Rebuilding a nanobody interface, one substitution at a time: an M48B-family peptidase as target

The target is a peptidase of the M48B family from Gammaproteobacteria, possibly a single domain of the full protein. M48 enzymes are zinc metallopeptidases, recognised by a His-Glu-x-x-His helix motif. The binder is a nanobody of 115 residues. Every structure and every verdict on binding below comes from computation; nothing here was measured in a laboratory.

Target sequence: MDSGNQVASKSSKYGKRLAKIAKALGNNINGTPVNYKVYMTSDVNAWAMANGCVRVYSGLMDMMNDNEIEGVLGHELGHVALGTRWLK
Starting nanobody sequence: QVQLVESGGGLVQAGGSLRLSCAASGFTISGRILAWYRQAPGKEREWVAAISPLGDLTKYADSVKGRFTISRDNAKNTVYLQMNSLKPEDTAVYYCYVGNRDQYWGQGTQVTVSA

Predicted complex (target, then binder):
């Protein structure tokens, strides 16, 4: 999943920002645990998978505040919810 | 075959306007982050604008804020950059970018702004 990517430490500014955002969004969607990580890359990107993996790129975090990132990730979490429903 | 094709670049006088288009084929832009980058001769590529997957949030570099507008048309599978009040310093090759797990870059379109 994270192969080929440098993950930001939980103590970094990106890790601390994402921890606050994750607390607001939750760590479980319809019984699926949600795992949040920041990838250290300048690209403007974020995504989620049906298995509960959520990834945010540091390039996105550099241009958006925490509320805006929460909005983007809220949309991505819809894929986790829909995927869990259809996997059953 | 996955492809992003930019168009709408060209030569324009300072103060003028251009609208760039980036048409995607082989995949859908729906649900993806879209962005524009640019690269001037001898400089590093820089981010210009981004639009969220739903289109409800747009972001701009300080140098273009108020002059450029990013938009998306999911039905046409196309992202746009409206560039108004153009300046010579906006001269660059403009690249569209489509994000998500599979990231895609366009080939670029030249924008030249003469004094």
């Amino acid at each position: 999943m994270d192969s080929g990517n440098q993950v930001a430490s939980k103590s970094s500014k990106y890790g601390k920002r994402l921890a606050k955002i994750a607390k607001a969004l939750g760590n479980n969607i319809n019984g699926t645990p949600v795992n949040y990580k920041v990838y250290m890359t300048s690209d403007v990107n974020a995504w989620a998978m049906a298995n509960g993996c959520v990834r945010v790129y540091s390039g996105l975090m550099d241009m958006m505040n925490d509320n805006e990132i929460e909005g983007v990730l809220g949309h991505e979490l819809g894929h986790v919810a829909l995927g869990t429903r259809w996997l059953k | 075959q996955v492809q992003l094709v930019e168009s709408g670049g060209g030569l324009v006088q300072a103060g003028g306007s251009l609208r760039l288009s980036c048409a995607a084929s082989g995949f859908t832009i729906s649900g993806r982050i879209l962005a524009w980058y640019r690269q001037a001769p001898g400089k590093e590529r820089e981010w210009v604008a981004a639009i969220s997957p739903l289109g409800d949030l747009t972001k701009y570099a300080d140098s273009v804020k108020g002059r450029f507008t990013i938009s998306r048309d999911n039905a046409k599978n196309t992202v746009y950059l409206q560039m108004n009040s153009l300046k010579p310093e906006d001269t660059a090759v403009y690249y569209c970018y489509v994000g998500n797990r599979d990231q895609y870059w366009g080939q670029g379109t030249q924008v030249t702004v003469s004094a």

Residues are numbered sequentially along each chain, not by an antibody scheme. The site on the target combines a strand (Asn45 to Met49), the loop before it (Asp43, Val44), and helical surface running from Leu60 and Met63 through Glu68 and Val72 to the motif residues His75, Glu76 and His79. It is mostly greasy, with a few charged or polar points.

In the starting model, binder Ile33 in CDR1 sits against target Val44, Asn45, Ala46 and Leu60. From CDR2, Pro53 and Leu54 reach His75, Leu57 touches Met64 and Glu68, and Lys59 forms a salt bridge with Glu68. In CDR3, Asn100 makes a backbone hydrogen bond to Asn45, Arg101 lies on Trp47 and Met49, and Gln103 hydrogen-bonds to Tyr57. Each round below changes the running best, which is replaced only when a variant is predicted to do better.

1. Round 1 makes the substitution L54V in CDR2. With L54V, the overall complex seems about as tightly bound, per the model, and the running best stays as it was. Leu54 rests on target His75, and Val54 does the same. Both side chains are greasy and similar in size, which probably explains the small effect.

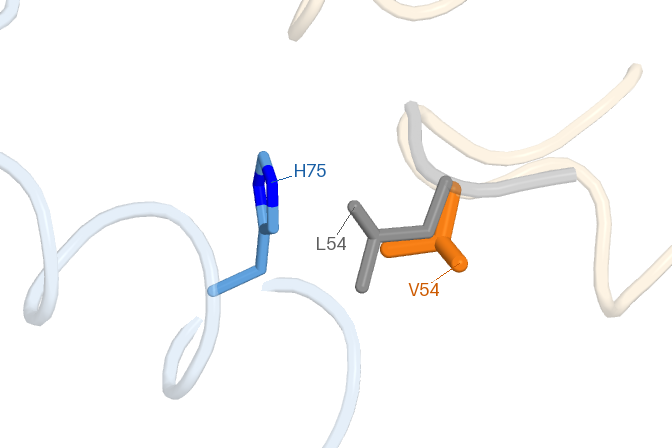
Close-up of L54V beside target His75, with the old side chain in gray, the new one in orange and the target's residues in blue. Each close-up shows one of several predicted models, with close polar atoms joined by dashes; the description keeps to bonds found in a majority of the models.

2. Round 2 tries Q103N in CDR3. Binding to the target drops sharply, per the model, so the starting design is kept. Gln103 hydrogen-bonds to target Tyr57; with Asn103 the model no longer settles on a reliable placement. Asparagine carries the same amide on a shorter side chain, so lost reach is a possible reason.

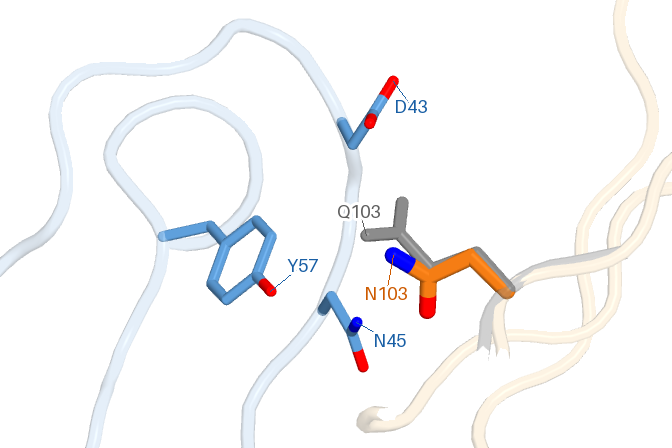
Q103N laid onto the earlier design's pose, with target Asp43, Asn45 and Tyr57.

3. Round 3 makes K59A in CDR2. Predicted target binding is greatly diminished, and the variant is set aside. Lys59 lies along target Met63 and Met64 and forms a salt bridge with Glu68. Alanine has neither the charge nor the length to replace these contacts, and the modelled interface becomes uncertain. Losing the charge pair is the likely cost.

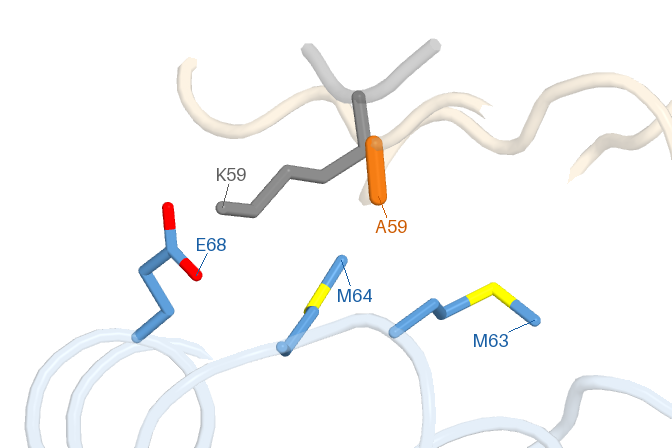
Close-up of K59A, with target Met63, Met64 and Glu68.

4. Round 4 makes S52P, also in CDR2. Under S52P, interaction with the target is expected to be disfavoured, and the running best is unchanged. Ser52 has only a marginal contact with target Val72, so little is lost directly. Proline restricts the backbone, and this may disturb the loop; the variant's own contacts cannot be read with confidence.

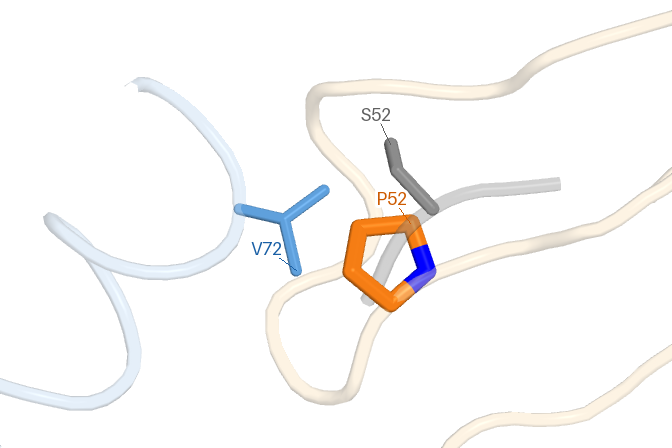
Close-up of S52P, with target Val72.

5. Round 5 makes G99T in CDR3. With G99T, the overall complex seems far more loosely bound in the model, and the starting design carries on. Gly99 only grazes target Asn45. Threonine adds a branched side chain where there was none, and probably costs the loop space or flexibility. No dependable arrangement emerges for it.

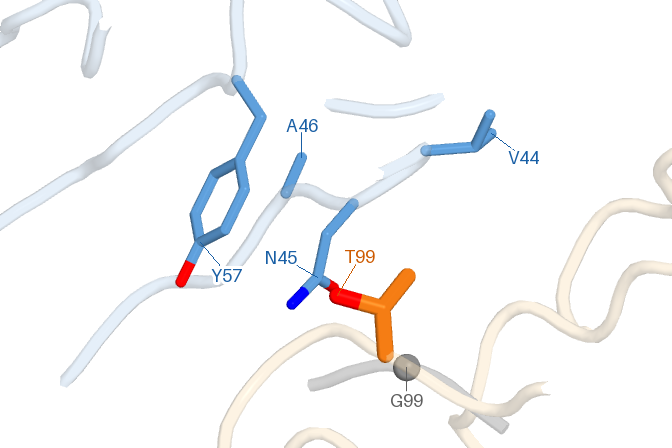
G99T laid onto the earlier design's pose, with target Val44, Asn45, Ala46 and Tyr57.

6. Round 6 tries I33P in CDR1. Binding to the target drops heavily, per the model, and the variant is not kept. Ile33 touches target Val44, Asn45, Ala46 and Leu60, a largely greasy patch. Proline is smaller and stiffens the backbone, so both contact and loop shape may suffer. The model offers no trustworthy pose from which to separate the two.

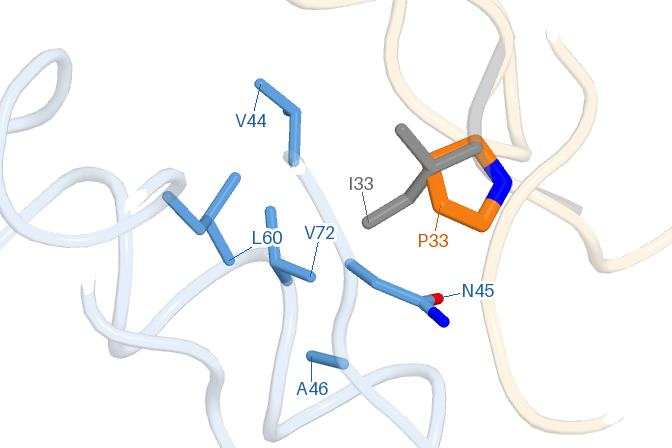
I33P laid onto the earlier design's pose, with target Val44, Asn45, Ala46, Leu60 and Val72.

7. Round 7 makes R101W in CDR3. Predicted target binding is greatly diminished, and Arg101 stays. Arg101 lies on target Trp47 and Met49, where an aromatic ring might look welcome. Yet the model cannot place Trp101 reliably, and the old contacts alone do not explain why.

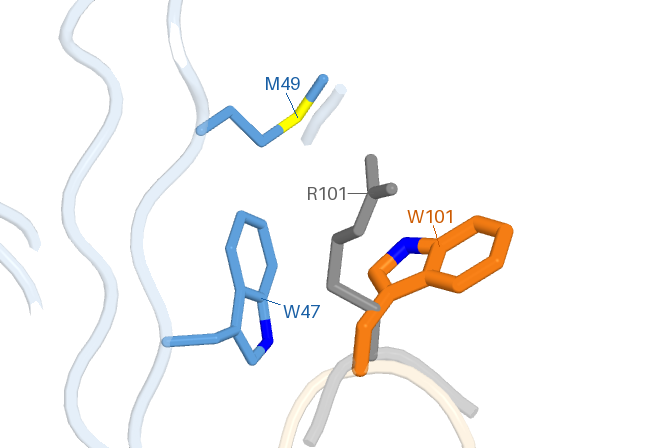
R101W laid onto the earlier design's pose, with target Trp47 and Met49.

8. Round 8 makes N100F in CDR3. Under N100F, interaction with the target is expected to be strongly disfavoured, so the running best holds. Asn100 makes its hydrogen bond to target Asn45 through its backbone, which phenylalanine could in principle also do. The bulky, nonpolar ring may not suit the space, but the variant's interface is too uncertain to show this.

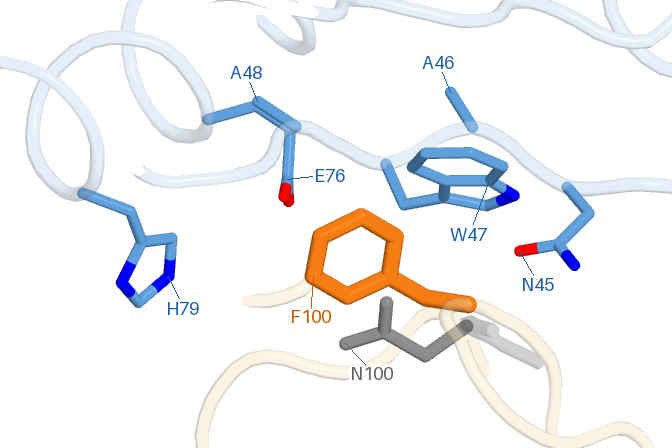
N100F laid onto the earlier design's pose, with target Asn45, Ala46, Trp47, Ala48, Glu76 and His79.

9. Round 9 returns to CDR3 with R101F. With R101F, the overall complex seems far more loosely bound in the model, and it is dropped. Again an aromatic side chain replaces the arginine beside target Trp47 and Met49, and again no firm placement results. Both this ring and tryptophan lack arginine's charge, which may matter in this background.

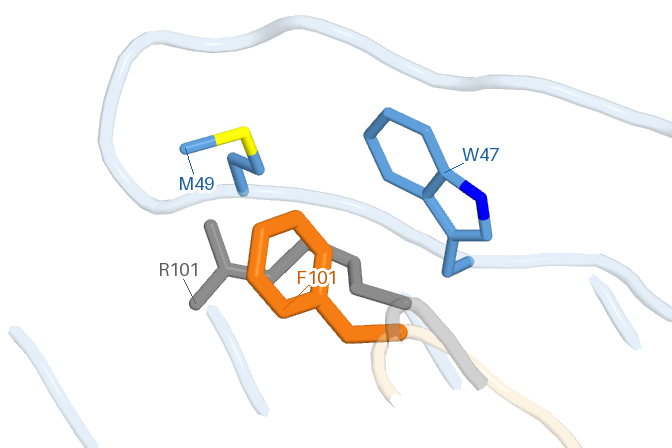
Close-up of R101F, with target Trp47 and Met49.

10. Round 10 makes L54D in CDR2. Binding to the target holds roughly steady, per the model, and the running best is retained. Leu54 rests on target His75, while Asp54 only grazes it. A valine and an acid have now both been tolerated here, which suggests that this contact carries little weight in the starting design.

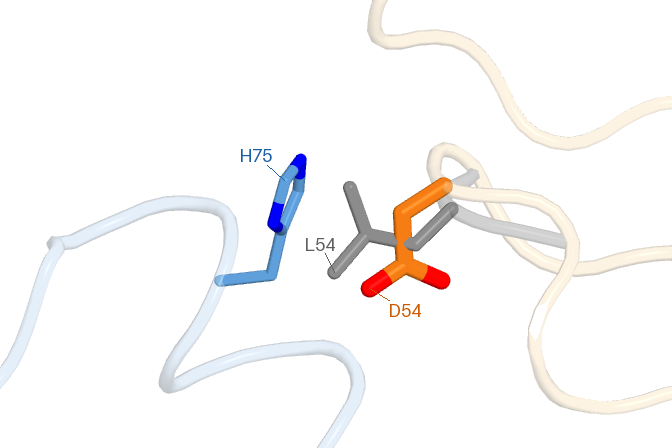
Close-up of L54D, with target His75.

11. Round 11 combines two CDR3 substitutions, Y97K + N100Y. Predicted target binding is greatly diminished, and neither is carried forward. Tyr97 lightly touches target Asp43, Val44 and Asn45; Asn100 holds Asn45 through its backbone. Neither new residue is placed with any certainty. Bulk at position 100 is a plausible problem, as with phenylalanine, but the pair cannot be split into separate effects.

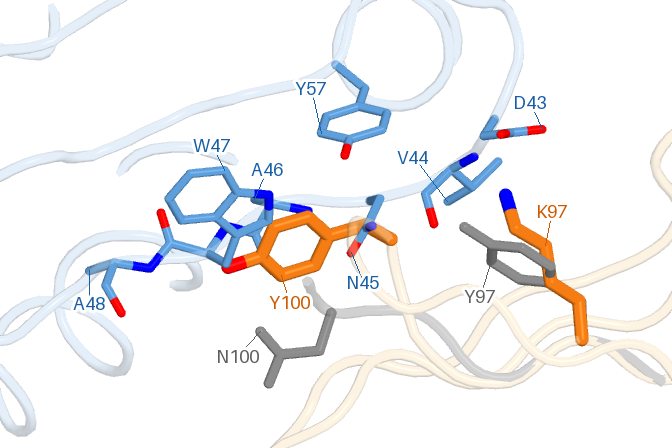
Y97K + N100Y laid onto the earlier design's pose, with target Asp43, Val44, Asn45, Ala46, Trp47, Ala48 and Tyr57.

12. Round 12 combines two CDR1 substitutions, G31A + I33L. Under this variant, interaction with the target is expected to be strongly disfavoured, and the starting design remains. Gly31 has slight contact with target His75 and Glu76; Ile33 touches Val44, Asn45, Ala46 and Leu60. Both changes look mild on paper, yet the modelled interface is lost from confident view. The contacts do not say which change is responsible.

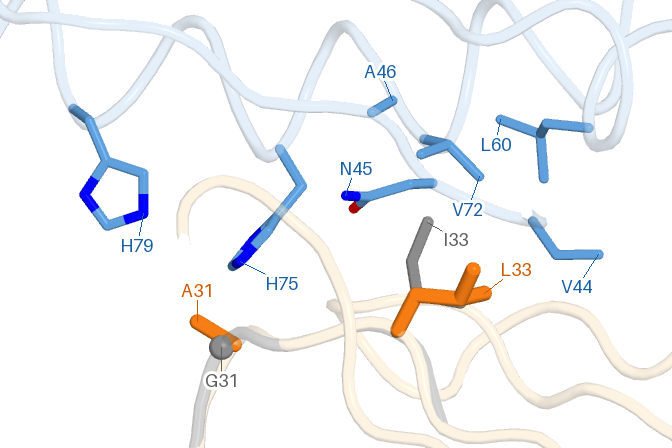
G31A + I33L laid onto the earlier design's pose, with target Val44, Asn45, Ala46, Leu60, Val72, His75 and His79.

13. Round 13 makes Y97F in CDR3. With Y97F, the overall complex seems about as tightly bound, per the model, and the running best does not change. Tyr97 lightly touches target Asp43, Val44 and Asn45; Phe97 keeps slight contact with the last two. The only chemical difference is the hydroxyl, so that group seems to contribute little here.

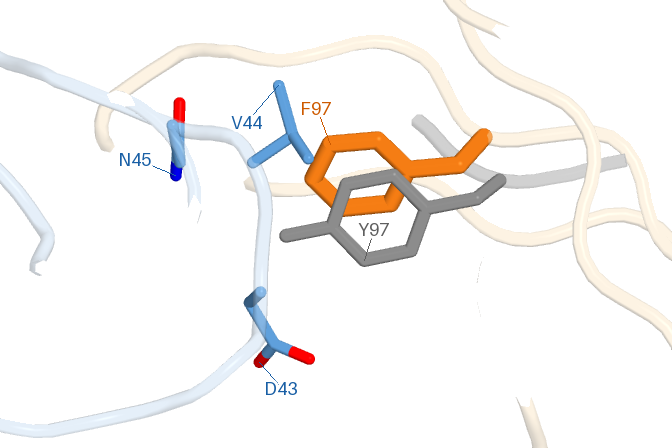
Close-up of Y97F, with target Asp43, Val44 and Asn45.

14. Round 14 combines G31D in CDR1 with R101Y in CDR3. Binding to the target rises, per the model, and G31D + R101Y becomes the running best. Gly31 barely met target His75 and Glu76; Asp31 hydrogen-bonds to His75 and His79 and forms a salt bridge with Arg85. Tyr101 keeps Trp47 and Met49 and adds Leu87. An acid plausibly suits this basic corner, but the two changes came together and their shares are unknown.

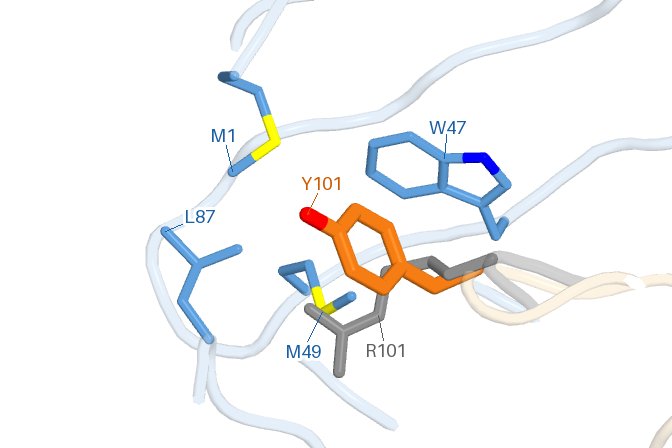
Close-up of the R101Y part of the pair, with target Met1, Trp47, Met49 and Leu87.

15. Round 15 makes Y101D in CDR3 of the new running best. Predicted target binding is diminished, so Tyr101 stays. Asp101 still touches target Trp47 and Met49 but no longer Leu87, and the salt bridge between binder Asp31 and target Arg85 also disappears. A small charged group is probably a poorer partner than an aromatic ring for these greasy residues.

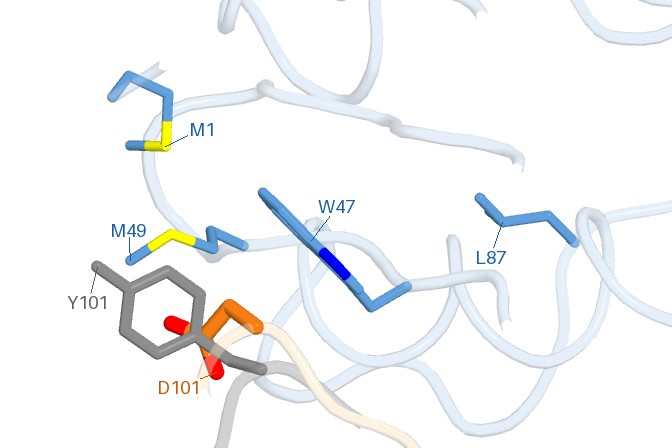
Close-up of Y101D, with target Met1, Trp47, Met49 and Leu87.

16. Round 16 makes S52F in CDR2. Under S52F, interaction with the target is expected to be favoured, and the variant becomes the running best. Ser52 had no steady partner on the target; Phe52 fits against Val44, Leu60 and Met64. Ile33 gives up Val44 and Lys59 loses some packing, so contacts are partly exchanged. A large greasy ring on a greasy patch is the likely gain.

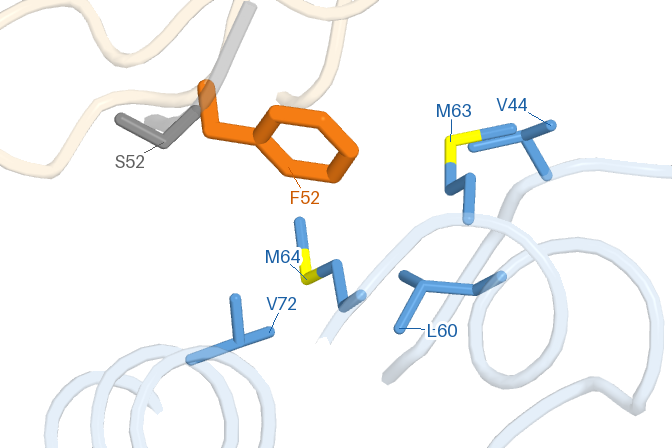
Close-up of S52F, with target Val44, Leu60, Met63, Met64 and Val72.

17. Round 17 makes Y97M in CDR3. With Y97M, the overall complex seems more tightly bound in the model, and the variant is carried forward. Tyr97 hydrogen-bonds to target Asn45, whereas Met97 only grazes Val44. The hydrogen bonds from Asp31 to His79 and from Gln103 to Tyr57 go as well. The listed contacts therefore do not explain the improvement.

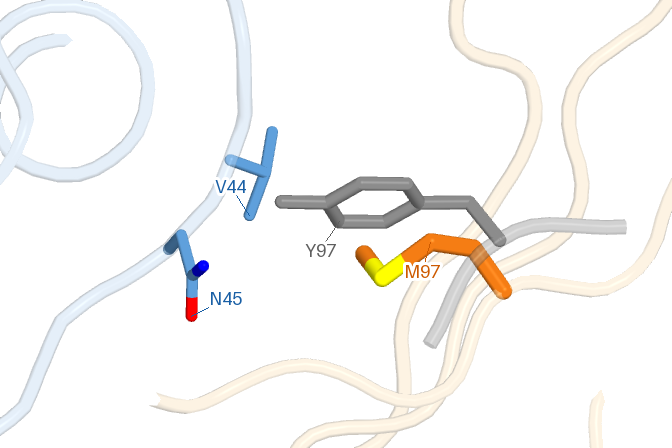
Close-up of Y97M, with target Val44 and Asn45.

The overall best is the round 17 design, which carries G31D, S52F, Y97M and R101Y and is predicted to bind far better than the start.

Final nanobody sequence: QVQLVESGGGLVQAGGSLRLSCAASGFTISDRILAWYRQAPGKEREWVAAIFPLGDLTKYADSVKGRFTISRDNAKNTVYLQMNSLKPEDTAVYYCMVGNYDQYWGQGTQVTVSA

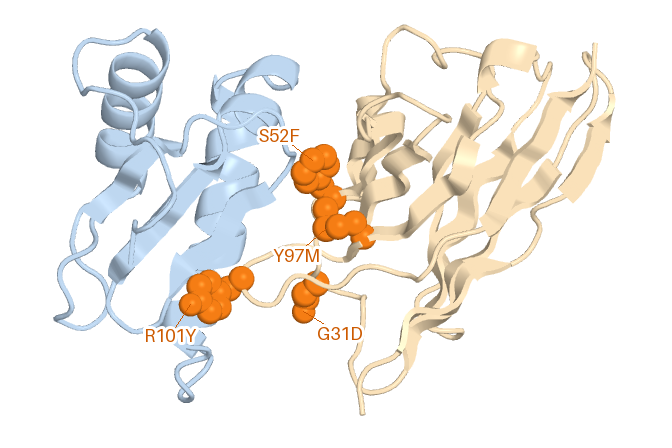
The whole final complex, with the target in pale blue, the binder in pale orange, and the side chains that differ from the start as orange spheres.

What does this target want from a binder? The predictions favor greasy side chains over the Val44, Leu60 and Met64 patch: phenylalanine at binder position 52, with isoleucine at 33 beside Asn45 and Ala46. Proline is best avoided at both positions.

They favor lysine at 59, where its charge meets target Glu68, and an acid at 31, facing His75 and His79, though aspartate there was tested only alongside R101Y. An acid at 54 brought no such gain.

Position 101 calls for tyrosine beside Trp47 and Met49 once Asp31 is present. Tryptophan and phenylalanine did poorly with Gly31, so the lesson is not simply "any aromatic", and aspartate is a step down.

In the rest of CDR3, keep Asn100, which in the final model bonds to Asn45, Ala46 and Glu76, and avoid large rings there. Keep Gly99 free of a side chain. Keep Gln103 rather than asparagine, although its bond to Tyr57 is absent from the final model, so that bond cannot be the whole story. Position 97 accepts phenylalanine and favors methionine, for reasons the contacts leave open.